Reading side-chain swaps in a minibinder against an SRPBCC family protein

The target was an SRPBCC family protein from Acidimicrobiia, possibly a single domain of it: MKVTWFSARNISLSTVPVPLEEIWTLITDPSTLASLTPLVRSIEASGSHWRWTLNGIEGLGLKVEPEFTERMEFTHQEQIVFAHDPPEGANERASVEGVYDFVPVGTHSTELKVDLTLAVNLPLPRLSRPAVESIMHTSMRLTGQRFASNLYTQLGLDPDDVDIAELPVPKR

The starting binder was an 80-residue helical miniprotein: NKDDFSEEAREFLKKLIDVFLEKLESESKSGEDKKEAEKLKKKAEKFLKSLFKEGFFPFGDKDVVEAILQAIIIIFSSFL

The site on the target was largely hydrophobic. Strands supplied W52, L54, I57, V64, L118 and V120, and loops added L39, L60, P66 and the stretch from P123 to P125. A helical segment mixed nonpolar I135 and L142 with polar S139, T143 and R146.

All structures and effects here were computed, by comparing predicted complexes, and none was measured. Each variant was built on the best design so far, called the current lead, and every swap names a binder residue. The starting design, the first lead, had no reliable placement on the target.

With F79G in place, predicted binding was about the same as for the current lead. The swap removed an aromatic side chain from the binder's C-terminal tail. Neither version settled into a trustworthy pose, so there were no contacts to compare.

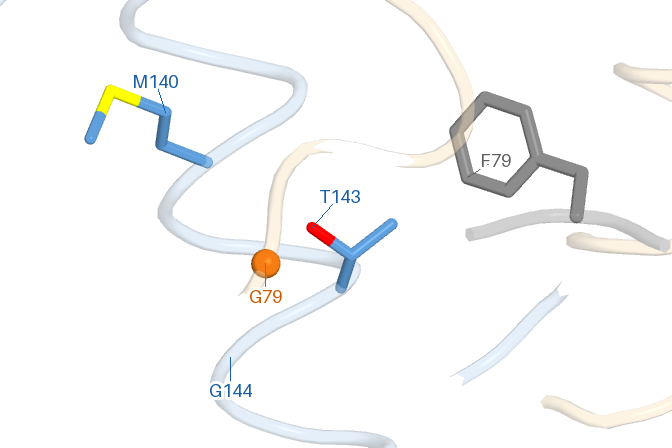
F79G near target M140, T143 and G144, with the old side chain gray, the new one orange and target residues blue. Dashes in these pictures mark polar contacts in a single prediction; the text goes by what most predictions agree on, which may be fewer bonds.

The D63E variant's modelled affinity seemed to match that of the current lead. This swap in helix 3 kept the negative charge and lengthened the side chain by one carbon. The binder's placement stayed uncertain.

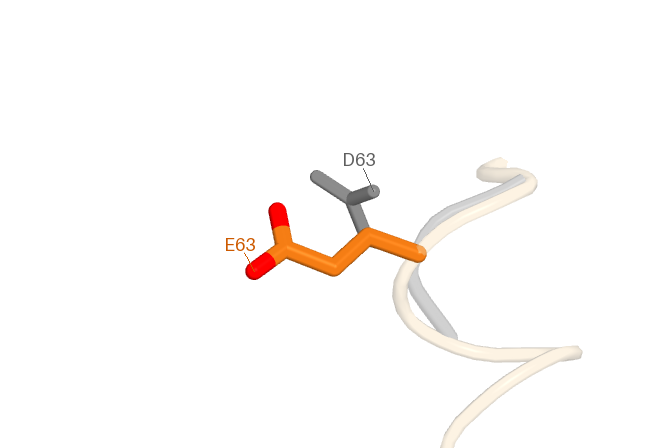
D63E, with no target residue close enough to be drawn.

Introducing S77D left predicted binding steady. A small hydroxyl group at the end of helix 3 became a carboxylate, again without a dependable pose. Such a tie said little about what the position preferred, and the starting design remained the lead.

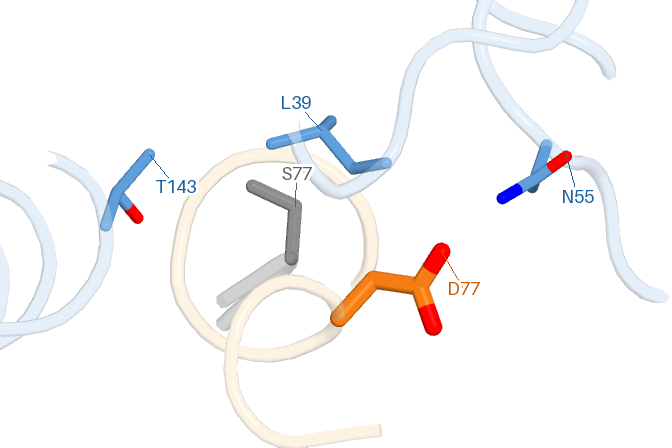
S77D with target L39, N55 and T143.

I74V was predicted to enhance affinity, and it became the current lead. The binder now had a well-defined pose, with V74 of helix 3 resting against target L54, P66, A94 and V120. Valine is branched and nonpolar like isoleucine but one carbon smaller, and it suited these hydrophobic neighbors. With no earlier pose to compare, the contacts could not show why so small a trim mattered.

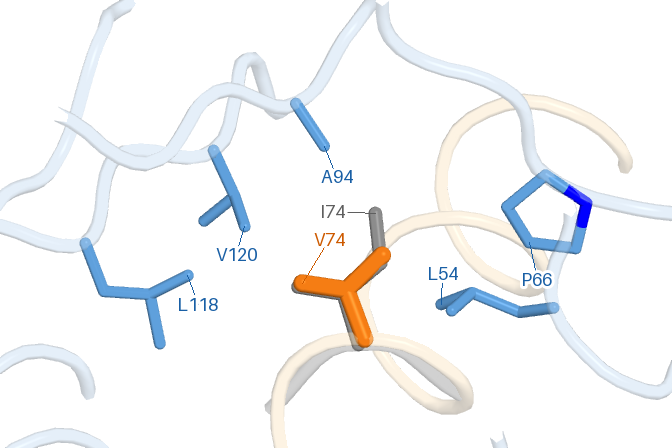
I74V with target L54, P66, A94, L118 and V120.

The variant carrying E32F and L40K was likely a looser binder than the current lead, according to the prediction. Both positions lay in helix 2, where E32 had no consistent target contact and L40 lay against target I135, T138 and S139. The variant lost its defined pose. Putting a charge where leucine had covered a partly nonpolar surface was a plausible cause, although the two swaps were not separated.

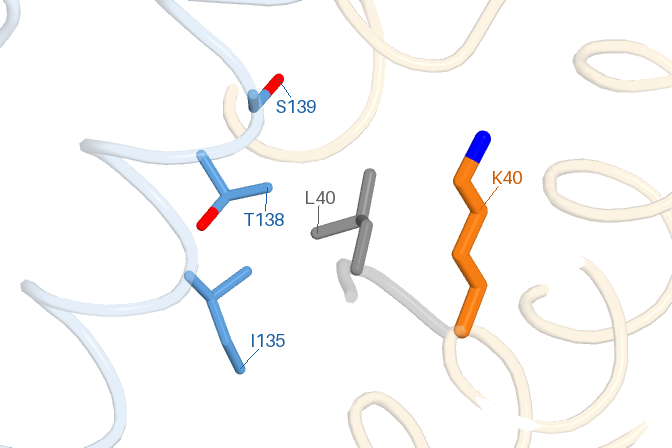
L40K with target I135, T138 and S139.

With K62Y and S77I in place, computed binding was far weaker than for the current lead. In helix 3, the binder's K62 had leaned on target L62 and its S77 on target L39, and the variant could no longer be placed reliably. Bulkier side chains may have crowded either spot. Even next to a leucine, added hydrophobic bulk was no guarantee of a better fit.

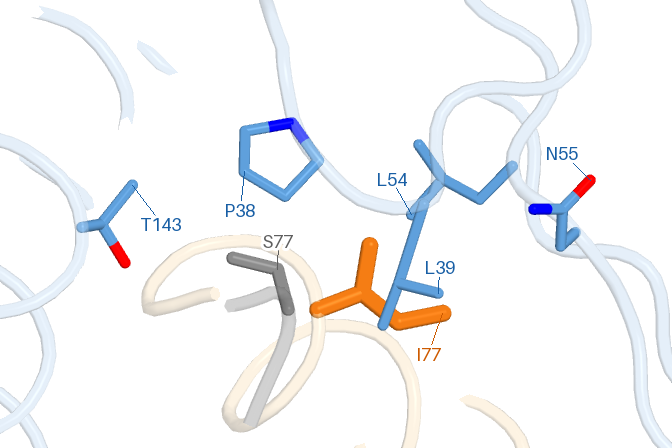
S77I with target P38, L39, L54, N55 and T143.

The modelled affinity of the L16M and L69W variant appeared lower than the current lead's. Binder L16 in helix 1 and L69 in helix 3 had both touched target I57, with L69 also reaching target V64. No clear pose survived. Flexible methionine or much larger tryptophan could have disturbed this shared patch, and the result did not say which.

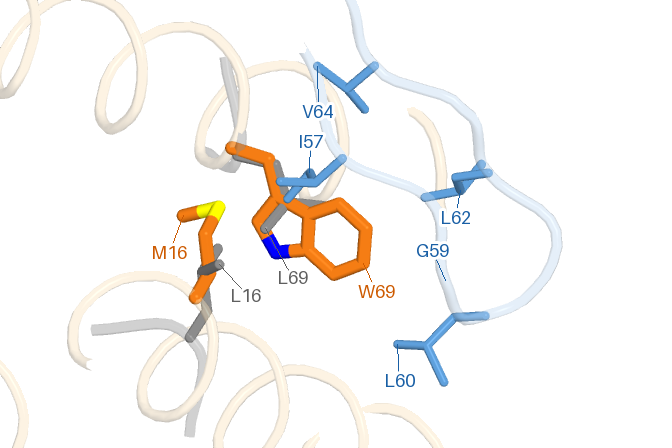
L69W and L16M with target I57, G59, L60, L62 and V64.

Introducing L40R and F47V loosened predicted binding and left the pose uncertain. Both swaps altered the contact face of helix 2. Arginine put a charge in place of the leucine beside target I135, T138 and S139, while valine removed the ring that had spanned target L124, A131, V132 and I135. Either could have cost hydrophobic contact.

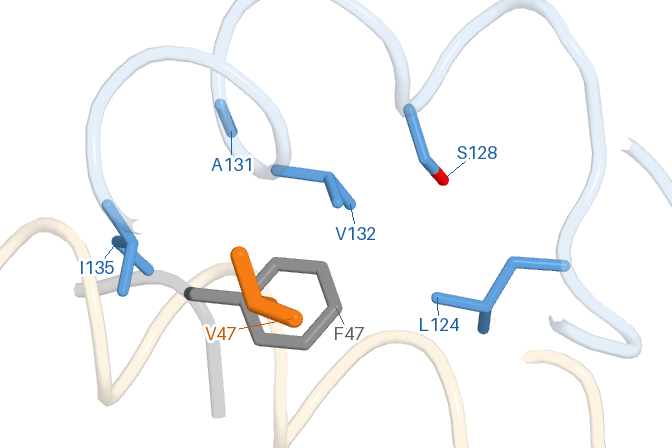
F47V with target L124, S128, A131, V132 and I135.

F47N was predicted to reduce affinity sharply, and the binder again had no dependable placement. This time position 47 changed alone. Asparagine is small and polar, a poor substitute for phenylalanine against the wholly nonpolar side chains of target L124, A131, V132 and I135. Together with the valine variant, this suggested that the patch needed a large hydrophobic partner.

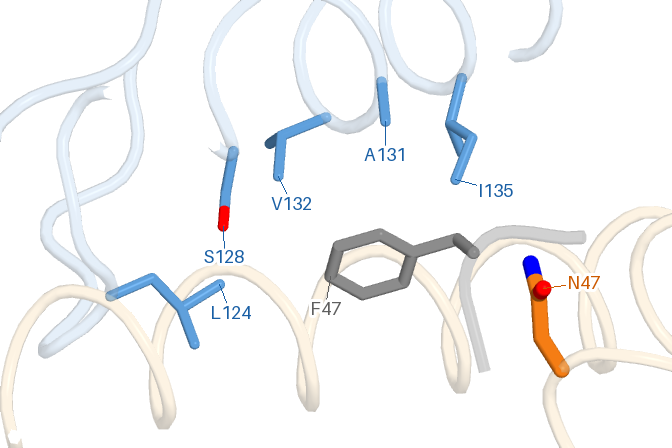
F47N with target L124, S128, A131, V132 and I135.

The variant with V64S and L80E was computed to be a far tighter binder, and both swaps entered the current lead. Binder V64 in helix 3 had sat against target P123, which serine only grazed. At the C-terminus, L80 had found no regular partner, whereas E80 lay against target L39. The binder's V65 also lost contact with target L62. These modest shifts did not explain so large a gain, and neither swap could take the credit alone.

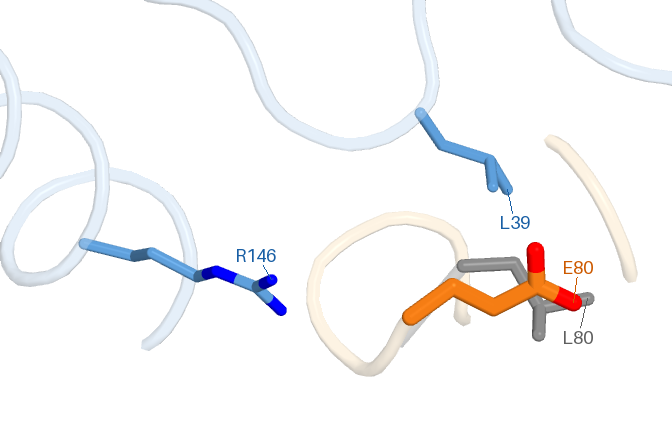
L80E with target L39 and R146.

With L24M and F79G in place, predicted binding was stronger, and this variant became the current lead. In helix 1, M24 kept the contact that leucine had made with target L142. In the tail, F79 had also rested on L142, but G79 instead formed a backbone hydrogen bond to target T143. Binder E27 gained contact with target R146, while binder S78 stopped packing against T143.

Glycine's flexibility may have let the tail approach the target helix. F79G alone had made no difference in the unplaced starting design, so the gain could have depended on the improved background, on M24, or on both.

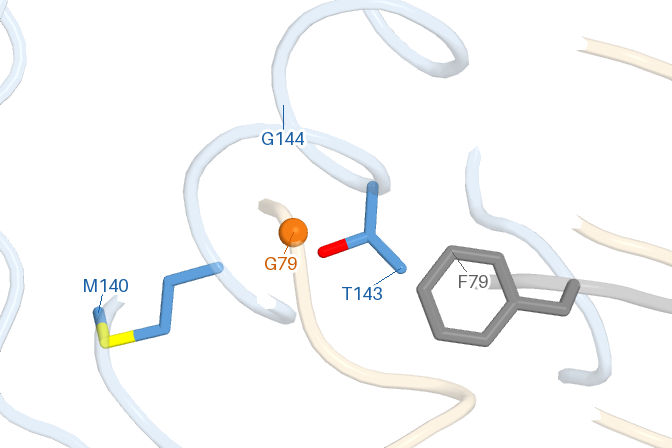
F79G with target M140, T143 and G144.

The E8I and E66V variant's modelled affinity looked far lower than the current lead's. Binder E8 in helix 1 had only brushed target L60, and E66 in helix 3 had only brushed target L62, K63 and V64. Yet replacing both with branched hydrophobic residues left no reliable pose. Such light contacts did not account for the drop. The glutamates may have contributed through charge or through helix stability, since isoleucine and valine are less favorable in a helix.

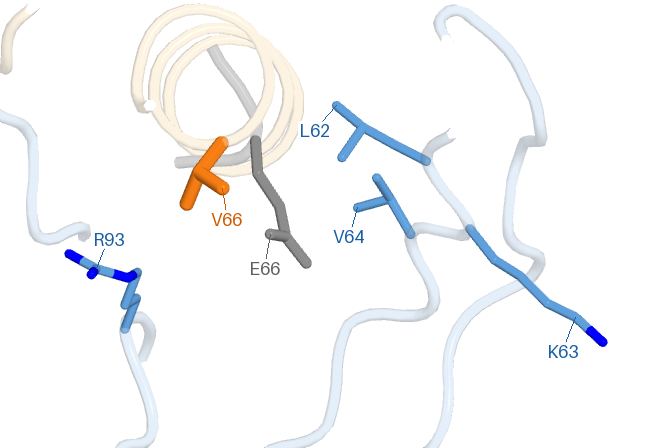
E66V with target L62, K63, V64 and R93.

Introducing A71G tightened predicted binding, and the swap was carried into the current lead. The alanine in helix 3 had pressed against target V120 and L122, which glycine scarcely reached. Elsewhere, binder K62 came against target G61 and hydrogen-bonded to its backbone, and binder E66 settled on target L62. Binder L40 lost target S139, and binder I68 lost target L122. Glycine usually destabilizes a helix, but removing the methyl group may have let this one seat differently, with the benefit appearing some distance from the swap.

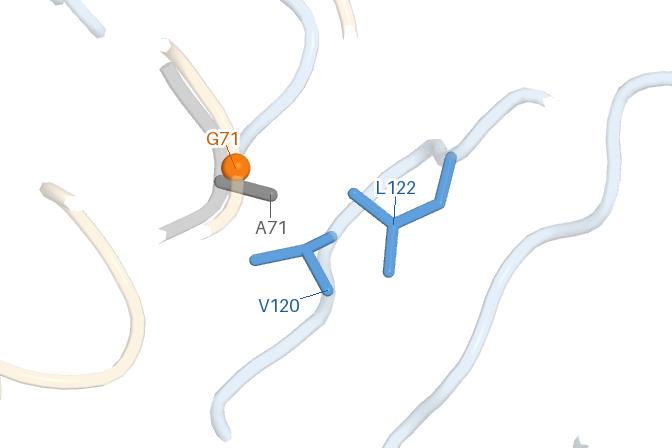
A71G with target V120 and L122.

V74I, which restored the original residue, was predicted to be affinity-neutral, so the lead kept valine. Isoleucine retained target P66, A94 and V120 and exchanged L54 for R93, while binder S77 picked up target L54. The earlier advantage of valine therefore seemed to depend on context. In this background, either branched side chain fitted.

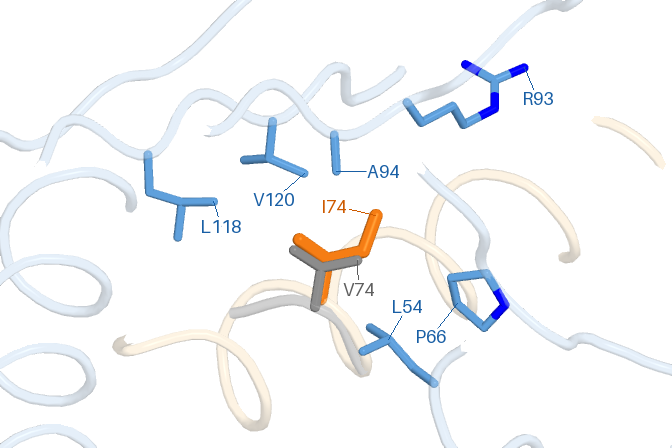
V74I with target L54, P66, R93, A94, L118 and V120.

The variant with D63E and E80F was likely on par with the current lead in the model and was not kept. Binder position 63 stayed clear of the target with either acid. E80 by now rested against target T37 and W52, and phenylalanine kept those neighbors while extending to target F82 and F147. The extra aromatic contact looked attractive but brought no net predicted gain.

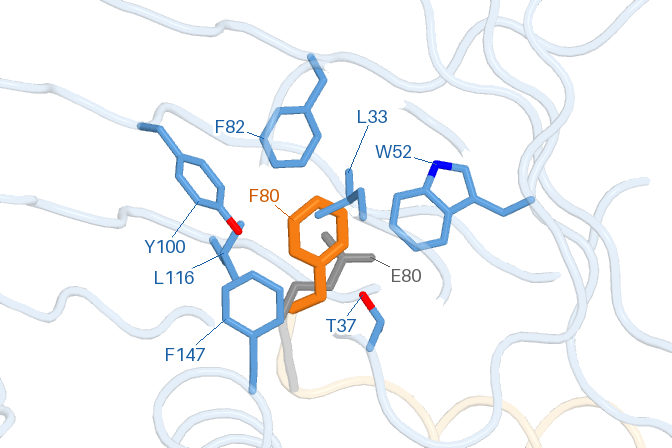
E80F with target L33, T37, W52, F82, Y100, L116 and F147.

With F12L and E80F in place, computed binding was about the same, and the lead was unchanged. Leucine in helix 1 covered target I57, G59 and L60 just as phenylalanine had. F80 touched target W52, F82 and L116, giving up T37. Binder E8 gained target L60, and binder I73 moved from target I57 to G56, while binder K62 lost its packing and hydrogen bond at target G61. Gains and losses may have cancelled.

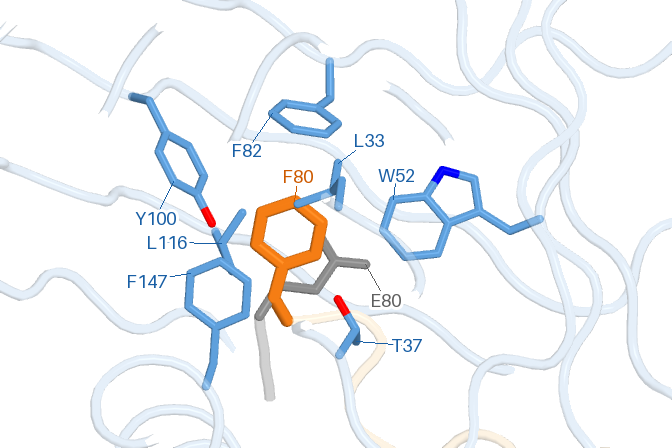
E80F with target L33, T37, W52, F82, Y100, L116 and F147.

The S78G variant's predicted affinity appeared equal to the current lead's, so serine stayed. In the tail, S78 had lain against target L118 and made a backbone hydrogen bond to target T143. Glycine merely skimmed target L118, S139, M140 and T143. Binder I73 also lost target V64, and binder E80 lost target W52. The contacts alone did not explain why this cost nothing.

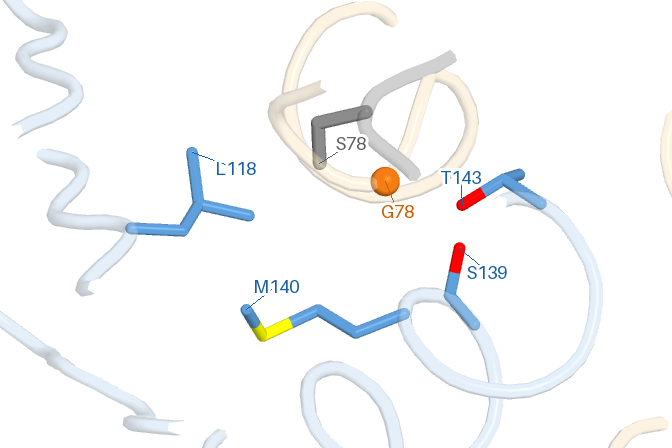
S78G with target L118, S139, M140 and T143.

Introducing K29H together with S78G also held modelled binding steady, and neither was adopted. Binder position 29, in the loop after helix 1, had no lasting target contact as lysine or histidine. G78 again made only glancing contacts, while binder M24 gained target T143. The repeat suggested that the serine side chain was dispensable.

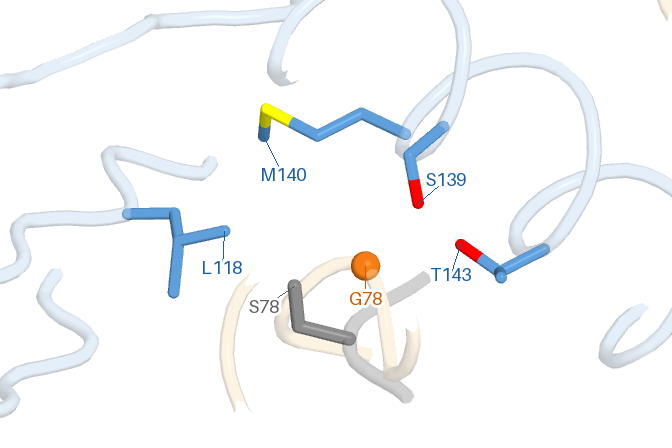
S78G with target L118, S139, M140 and T143.

The best design overall was the lead reached with A71G. It carried L24M, V64S, A71G, I74V, F79G and L80E, had a confidently modelled interface, and was predicted to bind far better than the start.

Its sequence was: NKDDFSEEAREFLKKLIDVFLEKMESESKSGEDKKEAEKLKKKAEKFLKSLFKEGFFPFGDKDSVEAILQGIIVIFSSGE

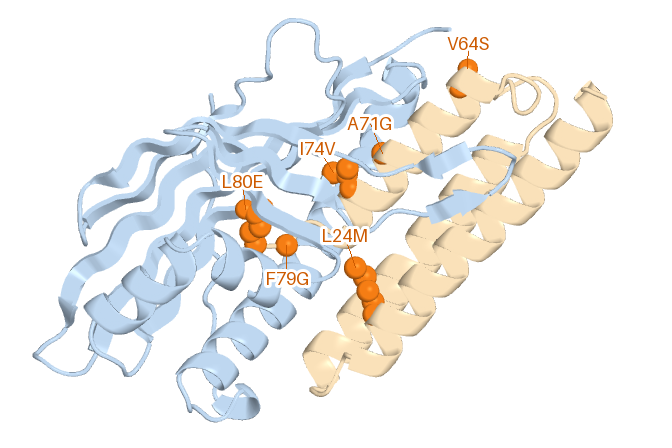
The final complex, with the target pale blue, the binder pale orange and side chains that differ from the start as orange spheres.

The predictions favored a broad hydrophobic face on the binder. The clearest need was a large nonpolar side chain at F47, against target L124, V132 and I135. Binder L40 lay on the target helix beside it, and F12, L16 and L69 gathered around target I57, with leucine also tolerated at 12. Binder I73, V74 and I75 covered the surface around target L54, P66 and V120, where position 74 ultimately accepted valine or isoleucine. Polar contacts bordered this face: binder E27 and E36 formed salt bridges with target R146 and R141, binder K43 hydrogen-bonded to target S134 and T138, and binder K62 to the backbone of target G61.

The predictions also favored glycine at binder position 71 and, as paired swaps, S64 with E80 and M24 with G79, which left the tail's backbone bonded to target T143. Phenylalanine at 80 brought no net gain in either pairing. They argued most directly against a small polar residue at 47. With less certainty, because the swaps came in pairs, they argued against a positive charge at 40, added bulk at 62, 69 or 77, and branched hydrophobic residues in place of the glutamates at 8 and 66.